# Side-chain requirements at a loop-rich site on a putative methyltransferase

A surface built largely from loops poses a mixed chemical problem, because exposed aromatic and aliphatic side chains lie among charges, hydroxyls and backbone groups. A binder must cover the former while compensating the latter for any water it displaces. This problem was examined with a 79-residue minibinder against a putative methyltransferase from a viral metagenome. All structures and outcomes described here were computed by structure prediction, and real binding may differ.

Target sequence: MKLHIGPGTNYLPGWTNVDVFSNIKADLYSSALALPYDRESFDIVYASHVLEHFTRHFVMAALTHWRDLLKPGGVLRLAVPSFEAICKYYTETHDLPGVMGLLHGGQDSFFNTHQVSFDEFTLTKALEQVGFMKVRPWDWHKTDHADYDDYSQAYLPHLKKDTGLLMSLNLEAIK

Starting binder sequence: MKKEDIIELMMRLGRRAAKLSKDGNKDIIESYDRIYFLASELLDAYDDGEDDEDLEDDFIEQADKFIRKLKRAARRNRQ

Predicted complex (target, then binder):
């Protein structure tokens, strides 16, 4: 079984899709902090641009909960805004408006704000602290969801996937 | 109250809310998320070395109100 947390406009066929917003197409409407599934139910848990919406107090609780939903040897696949990429892009362009959404989210509701930032080191450490192993980058081209253009495929300049900078930190780890 | 107890309570409440929710889930989930942010504010105070008894009491009161809301929702689903 495959779990997709926070699909937004990208419902993944063949996955169990869960969102907090009832106006989003999903199989279940629930908080991503505490999903009503049995332990060790999923082979993979995929969350693209969800983790940064938790406050610093609940990031580790979310990761622990998602780990507990995985079978032994299961994969947690994450994508979050890359602070490293944001800094590189800003230093080269000085385009602060262009990275505002990556830094703070949409800000159209309490639930659409970014509360934490990650770089590869800090996200790797968080994953290791909850007991994940083999933390590594993943290539969105080599996934069964590659045709679904979510924020794990977000580049700047906009839509320049061949010449631009990937603005998403894409890490996965094994339970 | 310890930080771990606050986090554990919020996890337990989230599981109960999710279990009871269907198309009317938006109101229950929004209520849960408001308590979640109150919990985060209380945890911020603890990190800063502050013992804010009023904030702690408010969190406990709002959590208790939410528990009663969940119990009422559970009764409606059985009817």
């Amino acid at each position: 079984m495959k779990l997709h947390i926070g699909p937004g406009t990208n419902y993944l066929p063949g996955w169990t899709n869960v969102d907090v917003f009832s106006n989003i197409k999903a199989d279940l409407y629930s908080s991503a902090l505490a999903l009503p599934y049995d332990r060790e139910s999923f082979d993979i848990v995929y969350a693209s641009h969800v983790l940064e919406h938790f406050t610093r107090h609940f990031v580790m609780a979310a990761l622990t909960h998602w780990r507990d939903l995985l079978k032994p040897g299961g994969v947690l696949r994450l994508a979050v805004p890359s602070f490293e990429a944001i800094c590189k892009y800003y230093t080269e362009t000085h385009d602060l408006p262009g990275v505002m959404g990556l830094l703070h989210g949409g800000q159209d509701s309490f639930f659409n704000t970014h509360q934490v930032s990650f770089d590869e080191f800090t996200l790797t450490k968080a994953l290791e602290q909850v007991g994940f192993m083999k933390v590594r980058p993943w290539d969105w081209h080599k996934t069964d969801h590659a045709d679904y253009d979510d924020y794990s495929q977000a580049y700047l300049p906009h839509l320049k996937k061949d010449t631009g900078l990937l603005m998403s930190l894409n890490l996965e780890a094994i339970k | 109250m310890k930080k771990e107890d606050i986090i554990e309570l919020m996890m337990r409440l989230g599981r109960r809310a999710a279990k009871l929710s269907k198309d009317g889930n938006k109101d229950i989930i929004e209520s849960y998320d408001r308590i979640y942010f109150l919990a985060s504010e209380l945890l911020d105070a603890y990190d800063d070395g502050e013992d804010d008894e009023d904030l702690e009491d408010d969190f406990i009161e709002q959590a208790d109100k939410f528990i009663r809301k969940l119990k009422r929702a559970a009764r409606r689903n059985r009817q």

Two binder helices faced the target. Each trial applied several substitutions to the working design, meaning the best design up to that point, and was judged against it.

## The centre of helix 2 and the target loop around Thr55

Trial 1 changed binder Lys19 to Gln, Tyr36 to Arg and Leu43 to Val. Lys19 had grazed target Pro36, Leu43 had rested on target His57 and Phe58, and Tyr36 had covered target Leu33 and Phe58 while hydrogen-bonding to the Thr55 backbone. Predicted affinity decreased. No reliable pose emerged, although placing a charge and a shorter side chain beside Phe58 plausibly weakened the nonpolar packing.

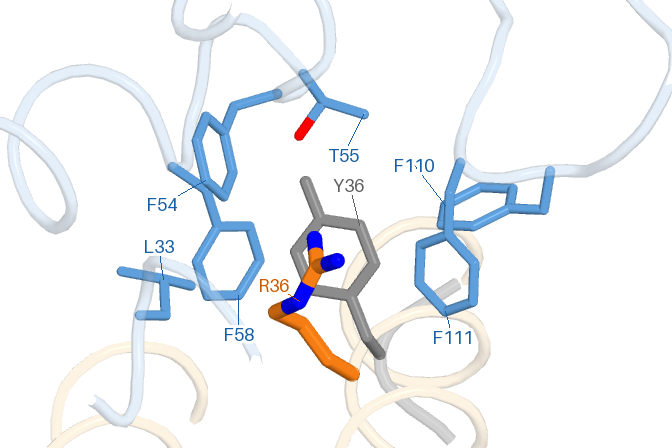
Binder Tyr36 (gray) to Arg (orange), with target residues including Leu33, Thr55 and Phe58 in blue. Throughout, dashed lines are the polar contacts of just the one model drawn; the text goes by what most predictions agree on, which may be fewer bonds.

In trial 2, binder Tyr36 to Phe and Leu43 to Tyr altered the same two neighbours of target Phe58. Predicted affinity again decreased, and the binder could not be placed with confidence. Phenylalanine lacks the hydroxyl needed to reach the Thr55 backbone, but the added bulk at binder position 43 could equally have been responsible.

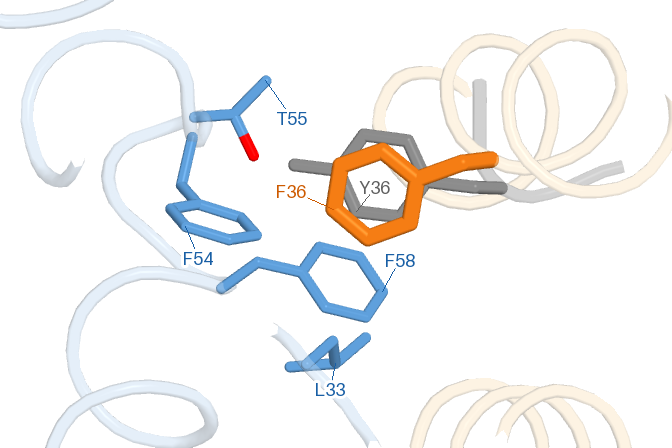
Binder Tyr36 to Phe beside target Leu33, Phe54, Thr55 and Phe58.

Trial 3 combined binder Tyr36 to Phe with Gly14 to Thr and Asn25 to Ala. Gly14, in helix 1, had only brushed target Ala34, and the loop residue Asn25 had no stable contact. The result was a decrease in predicted affinity. With the pose uncertain, the missing hydroxyl remained only a candidate explanation.

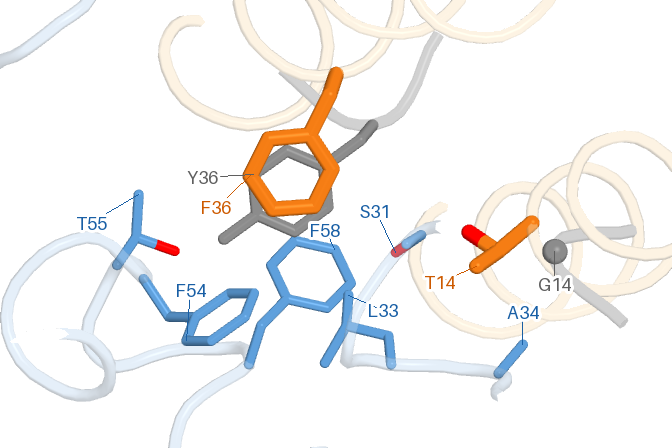
Binder Tyr36 to Phe and Gly14 to Thr near target Leu33, Ala34, Thr55 and Phe58.

Binder Asn25 to Leu and Ser40 to Leu made up trial 4. The serine had lain against target Thr55 and hydrogen-bonded to it. Predicted affinity decreased, with no dependable pose. A leucine side chain cannot form that bond, which may have left the threonine without a polar partner.

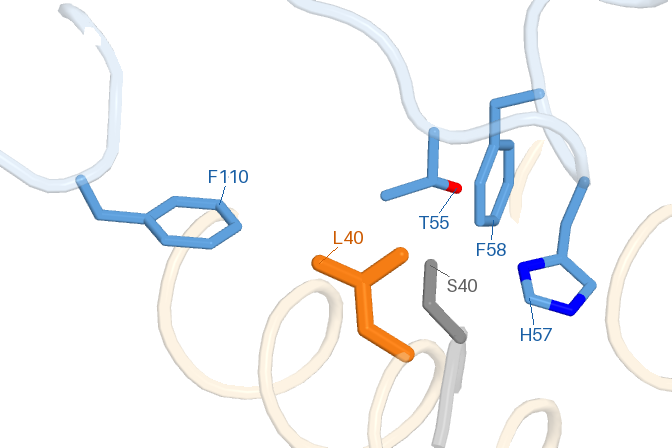
Binder Ser40 to Leu with target Thr55, His57, Phe58 and Phe110.

Trial 5 paired binder Tyr36 to Phe with Met11 to Glu, a helix 1 position that had contacted target Leu33 and Ala61. This pair also decreased predicted affinity and left the pose unresolved. Burying a carboxylate on that nonpolar patch was probably costly. Every variant carrying Phe36 had fared worse, though none tested it alone.

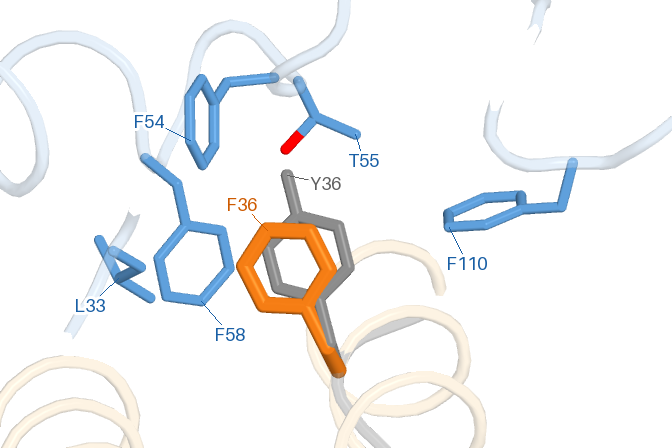
Binder Tyr36 to Phe among target Leu33, Thr55, Phe58 and Phe110.

In trial 6, binder Asp33 to Leu replaced a carboxylate lying against target Phe111, and Ser40 to Asn replaced the partner of target Thr55. Predicted affinity increased greatly, and both substitutions entered the working design. The new leucine contacted target Val20 as well as Phe111. The asparagine retained the Thr55 hydrogen bond and also reached target Phe58, although binder Asp44 lost its backbone hydrogen bond to target His57. Better nonpolar coverage probably explained the gain, but the two contributions could not be separated.

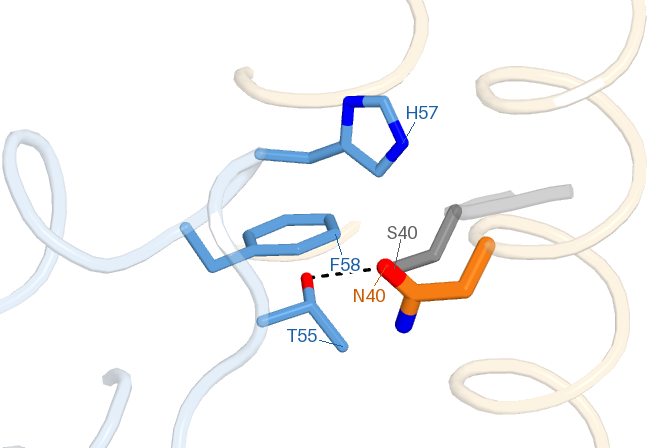
Binder Ser40 to Asn beside target Thr55, His57 and Phe58.

Trial 7 introduced binder Tyr36 to Thr and Asn40 to His. Both old residues had engaged target Thr55 and Phe58, and the tyrosine also touched target Leu33, Phe110 and Phe111. A large decrease in predicted affinity followed. His40 still hydrogen-bonded to Thr55, whereas Thr36 reached only Phe58. Losing the broad ring and its bond to the target backbone seemed the likelier cause, and new contacts from binder Ala39 and Asp44 did not compensate.

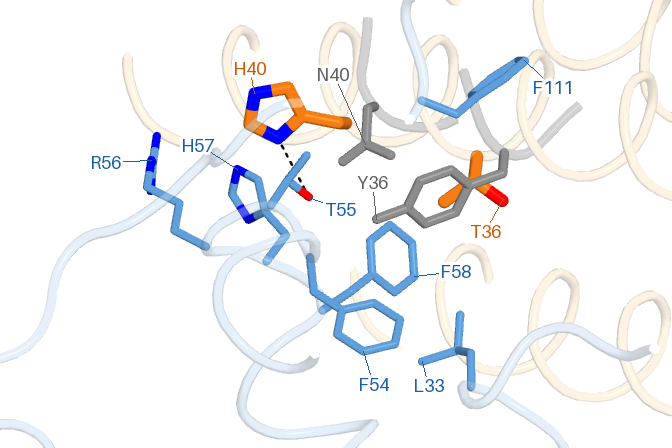
Binder Tyr36 to Thr and Asn40 to His with target Leu33, Thr55, His57, Phe58 and Phe111.

## Helix 1 and the flanks of the site

Trial 8 changed binder Gly14 to Leu, Arg15 to Tyr and Phe37 to Glu. The first two had adjoined target Ala34, the glycine only loosely, and Phe37 had lain on target Phe110. Predicted affinity decreased sharply. Leu14 contacted target Ser31, Leu33 and Ala34, and Tyr15 stayed on Ala34, but binder Tyr32 lost Ser31. Glu37 remained against Phe110, so a charge on an aromatic surface, or crowding by the leucine, may have outweighed the extra contacts.

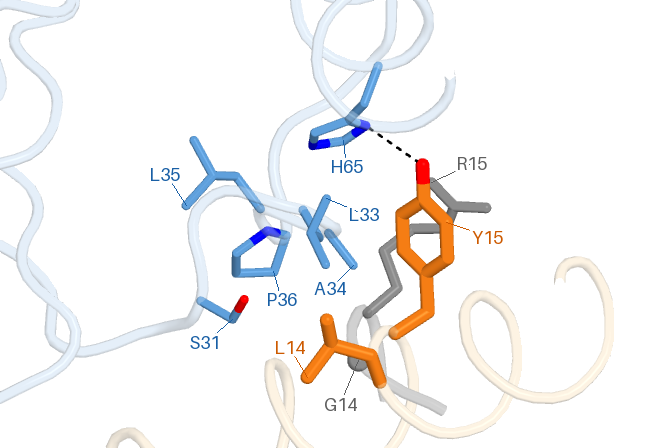
Binder Arg15 to Tyr and Gly14 to Leu near target Ser31, Leu33, Ala34 and Pro36.

Trial 9 comprised binder Lys3 to Asn and Asp44 to Leu. Lys3 had skimmed target His57, while Asp44 had hydrogen-bonded to it and formed a salt bridge with target Arg56. There was a decrease in predicted affinity. Both new residues made only marginal contact. The lost charge pair probably mattered, even though binder Asp47 gained a hydrogen bond to His57 and binder Asn40 reached target Phe110.

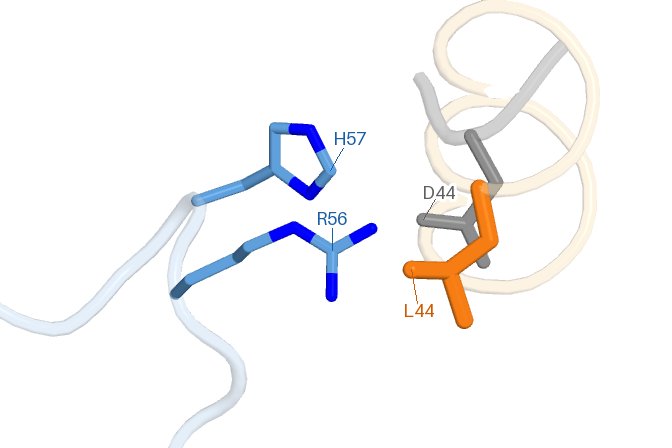
Binder Asp44 to Leu opposite target Arg56 and His57.

In trial 10, the binder substitutions were Lys3 to Gly, Ala18 to Val and Tyr32 to Thr, at positions next to target His57, Pro36 and Ser31, respectively. Predicted affinity decreased greatly. The pose shifted toward target Tyr29, separating binder Leu33 from target Val20 and binder Tyr36 from target Leu33. A hydrogen bond from binder Ser21 to the Tyr29 backbone also disappeared. The branched valine or the missing ring may have disturbed the seating of the helices.

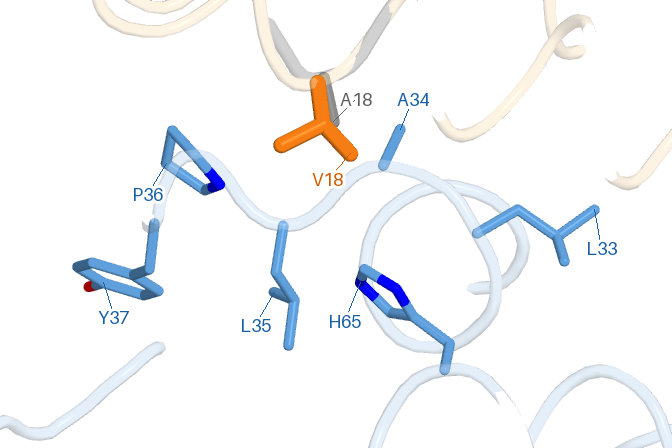
Binder Ala18 to Val near target Ala34 and Pro36, with the old binder superimposed on the new pose.

Trial 11 altered helix 1 through Ile7 to Leu, Arg15 to Pro and Asp23 to Ser. The old residues had touched target Phe58, Ala34 and, faintly, Tyr29. Together the substitutions decreased predicted affinity. Leu7 kept its contact, Ser23 had none that persisted, and Pro15 only grazed the target around Ala34. Proline lacks the amide hydrogen that a helix relies on, making it a reasonable suspect.

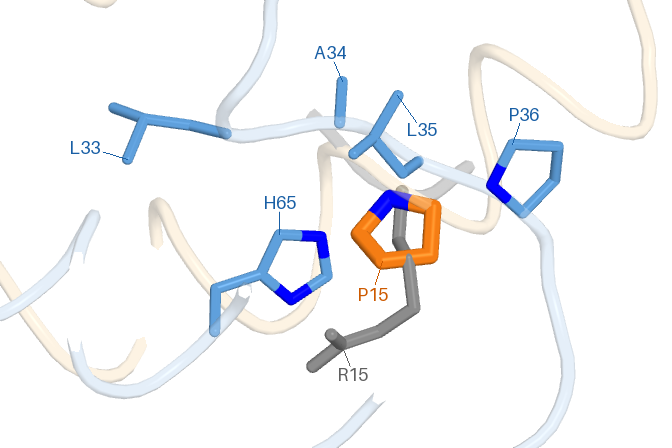
Binder Arg15 to Pro beside target Leu33, Ala34, Leu35, Pro36 and His65.

Trial 12 combined binder Arg15 to Tyr, Asp23 to Gly and Lys26 to Thr, at positions facing target Ala34, Tyr29 and Ser22. Predicted affinity was essentially unchanged, and the working design was retained. Tyr15 settled on target Pro36, but contacts at binder positions 23 and 26 faded and binder Ser21 lost its hydrogen bond. Small gains and losses may have cancelled.

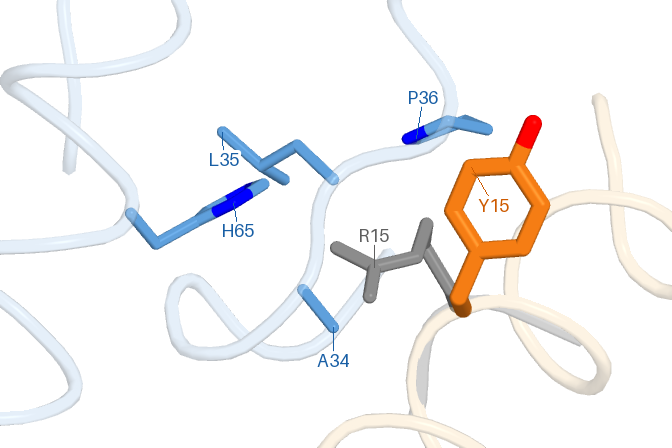
Binder Arg15 to Tyr with target Ala34, Leu35, Pro36 and His65.

Trial 13 changed binder Met11 to Val, Asn40 to Gly and Leu43 to Met. Met11 had spanned target Leu33, Ala61 and His65, Asn40 had bonded to target Thr55, and Leu43 had covered target His57 and Phe58. The decrease in predicted affinity was large. Met43 preserved its contacts, but Val11 reached only Leu33, Gly40 lost the hydrogen bond, and binder Tyr36 left target Phe110 and Phe111. The shorter side chains probably left gaps that new peripheral contacts could not offset.

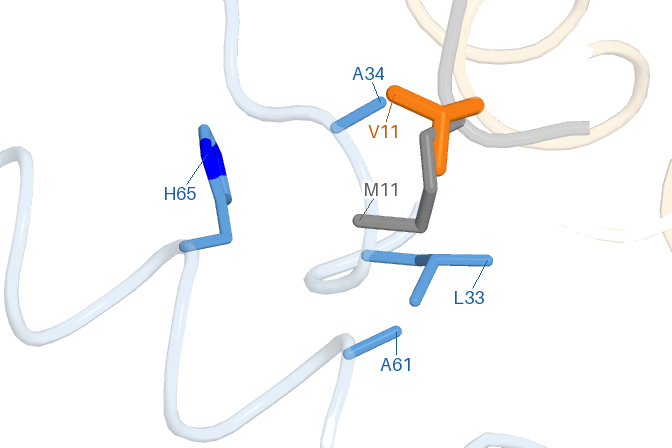
Binder Met11 to Val near target Leu33, Ala34, Ala61 and His65.

In trial 14, binder Met10 to Ile, Arg15 to Tyr and Lys22 to Gln were made together. Met10 had contacted target Phe58 and Arg15 target Ala34, while Lys22 had no lasting partner. Predicted affinity increased, and all three were carried forward. Ile10 stayed on Phe58, and Tyr15 and Gln22 both met target Pro36. Binder Lys26 gained target Tyr29, while binder Tyr36 lost target Phe110. Aromatic rings pack well against proline, and fuller enclosure of Pro36 may have helped. However, Tyr15 had also appeared in trials 8 and 12 without a net gain, so the credit belonged to the combination.

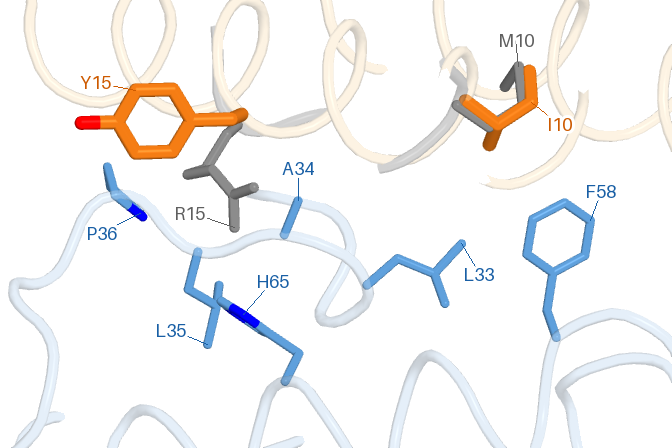
Binder Arg15 to Tyr and Met10 to Ile with target Ala34, Pro36, Phe58 and His65.

## The rim around target Tyr29, Ser30 and Val20

Trial 15 introduced binder Ala18 to Thr, Lys19 to Leu and Ile29 to Ser. The first two had rested on target Pro36, and Ile29 on target Ser30. Predicted affinity decreased steeply. Thr18 kept Pro36 and hydrogen-bonded to Ser30, but Ser29 disengaged and Leu19 scarcely reached the proline. Binder Gln22 also left Pro36, replacing binder Ser21 at the target Tyr29 backbone. The new hydrogen bonds apparently did not repay the lost packing.

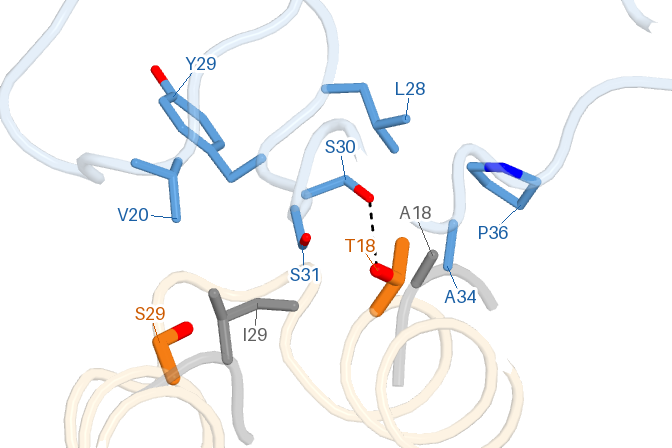
Binder Ala18 to Thr and Ile29 to Ser near target Tyr29, Ser30 and Pro36.

Trial 16 changed binder Tyr15 to Trp, Lys26 to Met and Leu33 to Ile. The old residues had contacted target Pro36, Tyr29, and the Val20 and Phe111 pair, respectively. Predicted affinity decreased. Trp15 made only glancing contact, Met26 moved to target Ser22, and Ile33 kept Phe111 but lost Val20. Binder Ser21, Gln22 and Ile29 also lost their earlier contacts, despite some gains nearby, suggesting that shape mattered here as well as hydrophobicity.

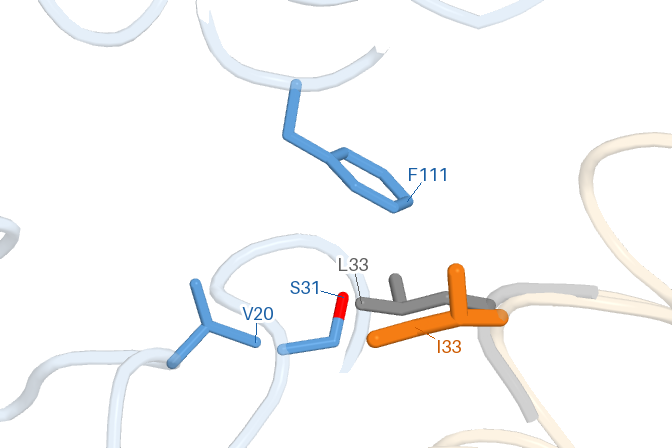
Binder Leu33 to Ile beside target Val20, Ser31 and Phe111.

## The interface as a whole

The best design was that of trial 14, with a predicted affinity far above that of the start. It carried Met10 to Ile, Arg15 to Tyr, Lys22 to Gln, Asp33 to Leu and Ser40 to Asn.

Final binder sequence: MKKEDIIELIMRLGYRAAKLSQDGNKDIIESYLRIYFLANELLDAYDDGEDDEDLEDDFIEQADKFIRKLKRAARRNRQ

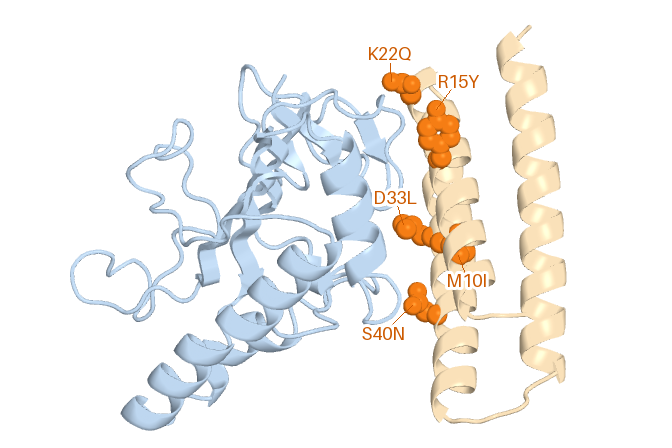
The final complex, with the target pale blue, the binder pale orange and the side chains that differ from the start as orange spheres.

Because substitutions always came in groups, the preferences at single positions remained inferences. On binder helix 2, the predictions favored tyrosine at 36, offering a ring to target Leu33 and Phe58 and a hydroxyl to the Thr55 backbone. They also favored a compact hydrogen-bonding residue at 40, preferably asparagine, and leucine at 33 to bridge target Val20 and Phe111. Nonpolar side chains at binder positions 29, 37 and 43, a ring at 32, and carboxylates at 44 and 47 facing target Arg56 completed this face.

On helix 1, the predictions favored nonpolar residues at 7 and 10 against target Phe58, a long nonpolar side chain at 11, and small residues at 14 and 18, with Tyr15, Lys19 and Gln22 surrounding target Pro36. They disfavored carboxylates on the nonpolar patches, shortened central side chains, proline within the helix, and hydrogen bonds gained at the expense of packing.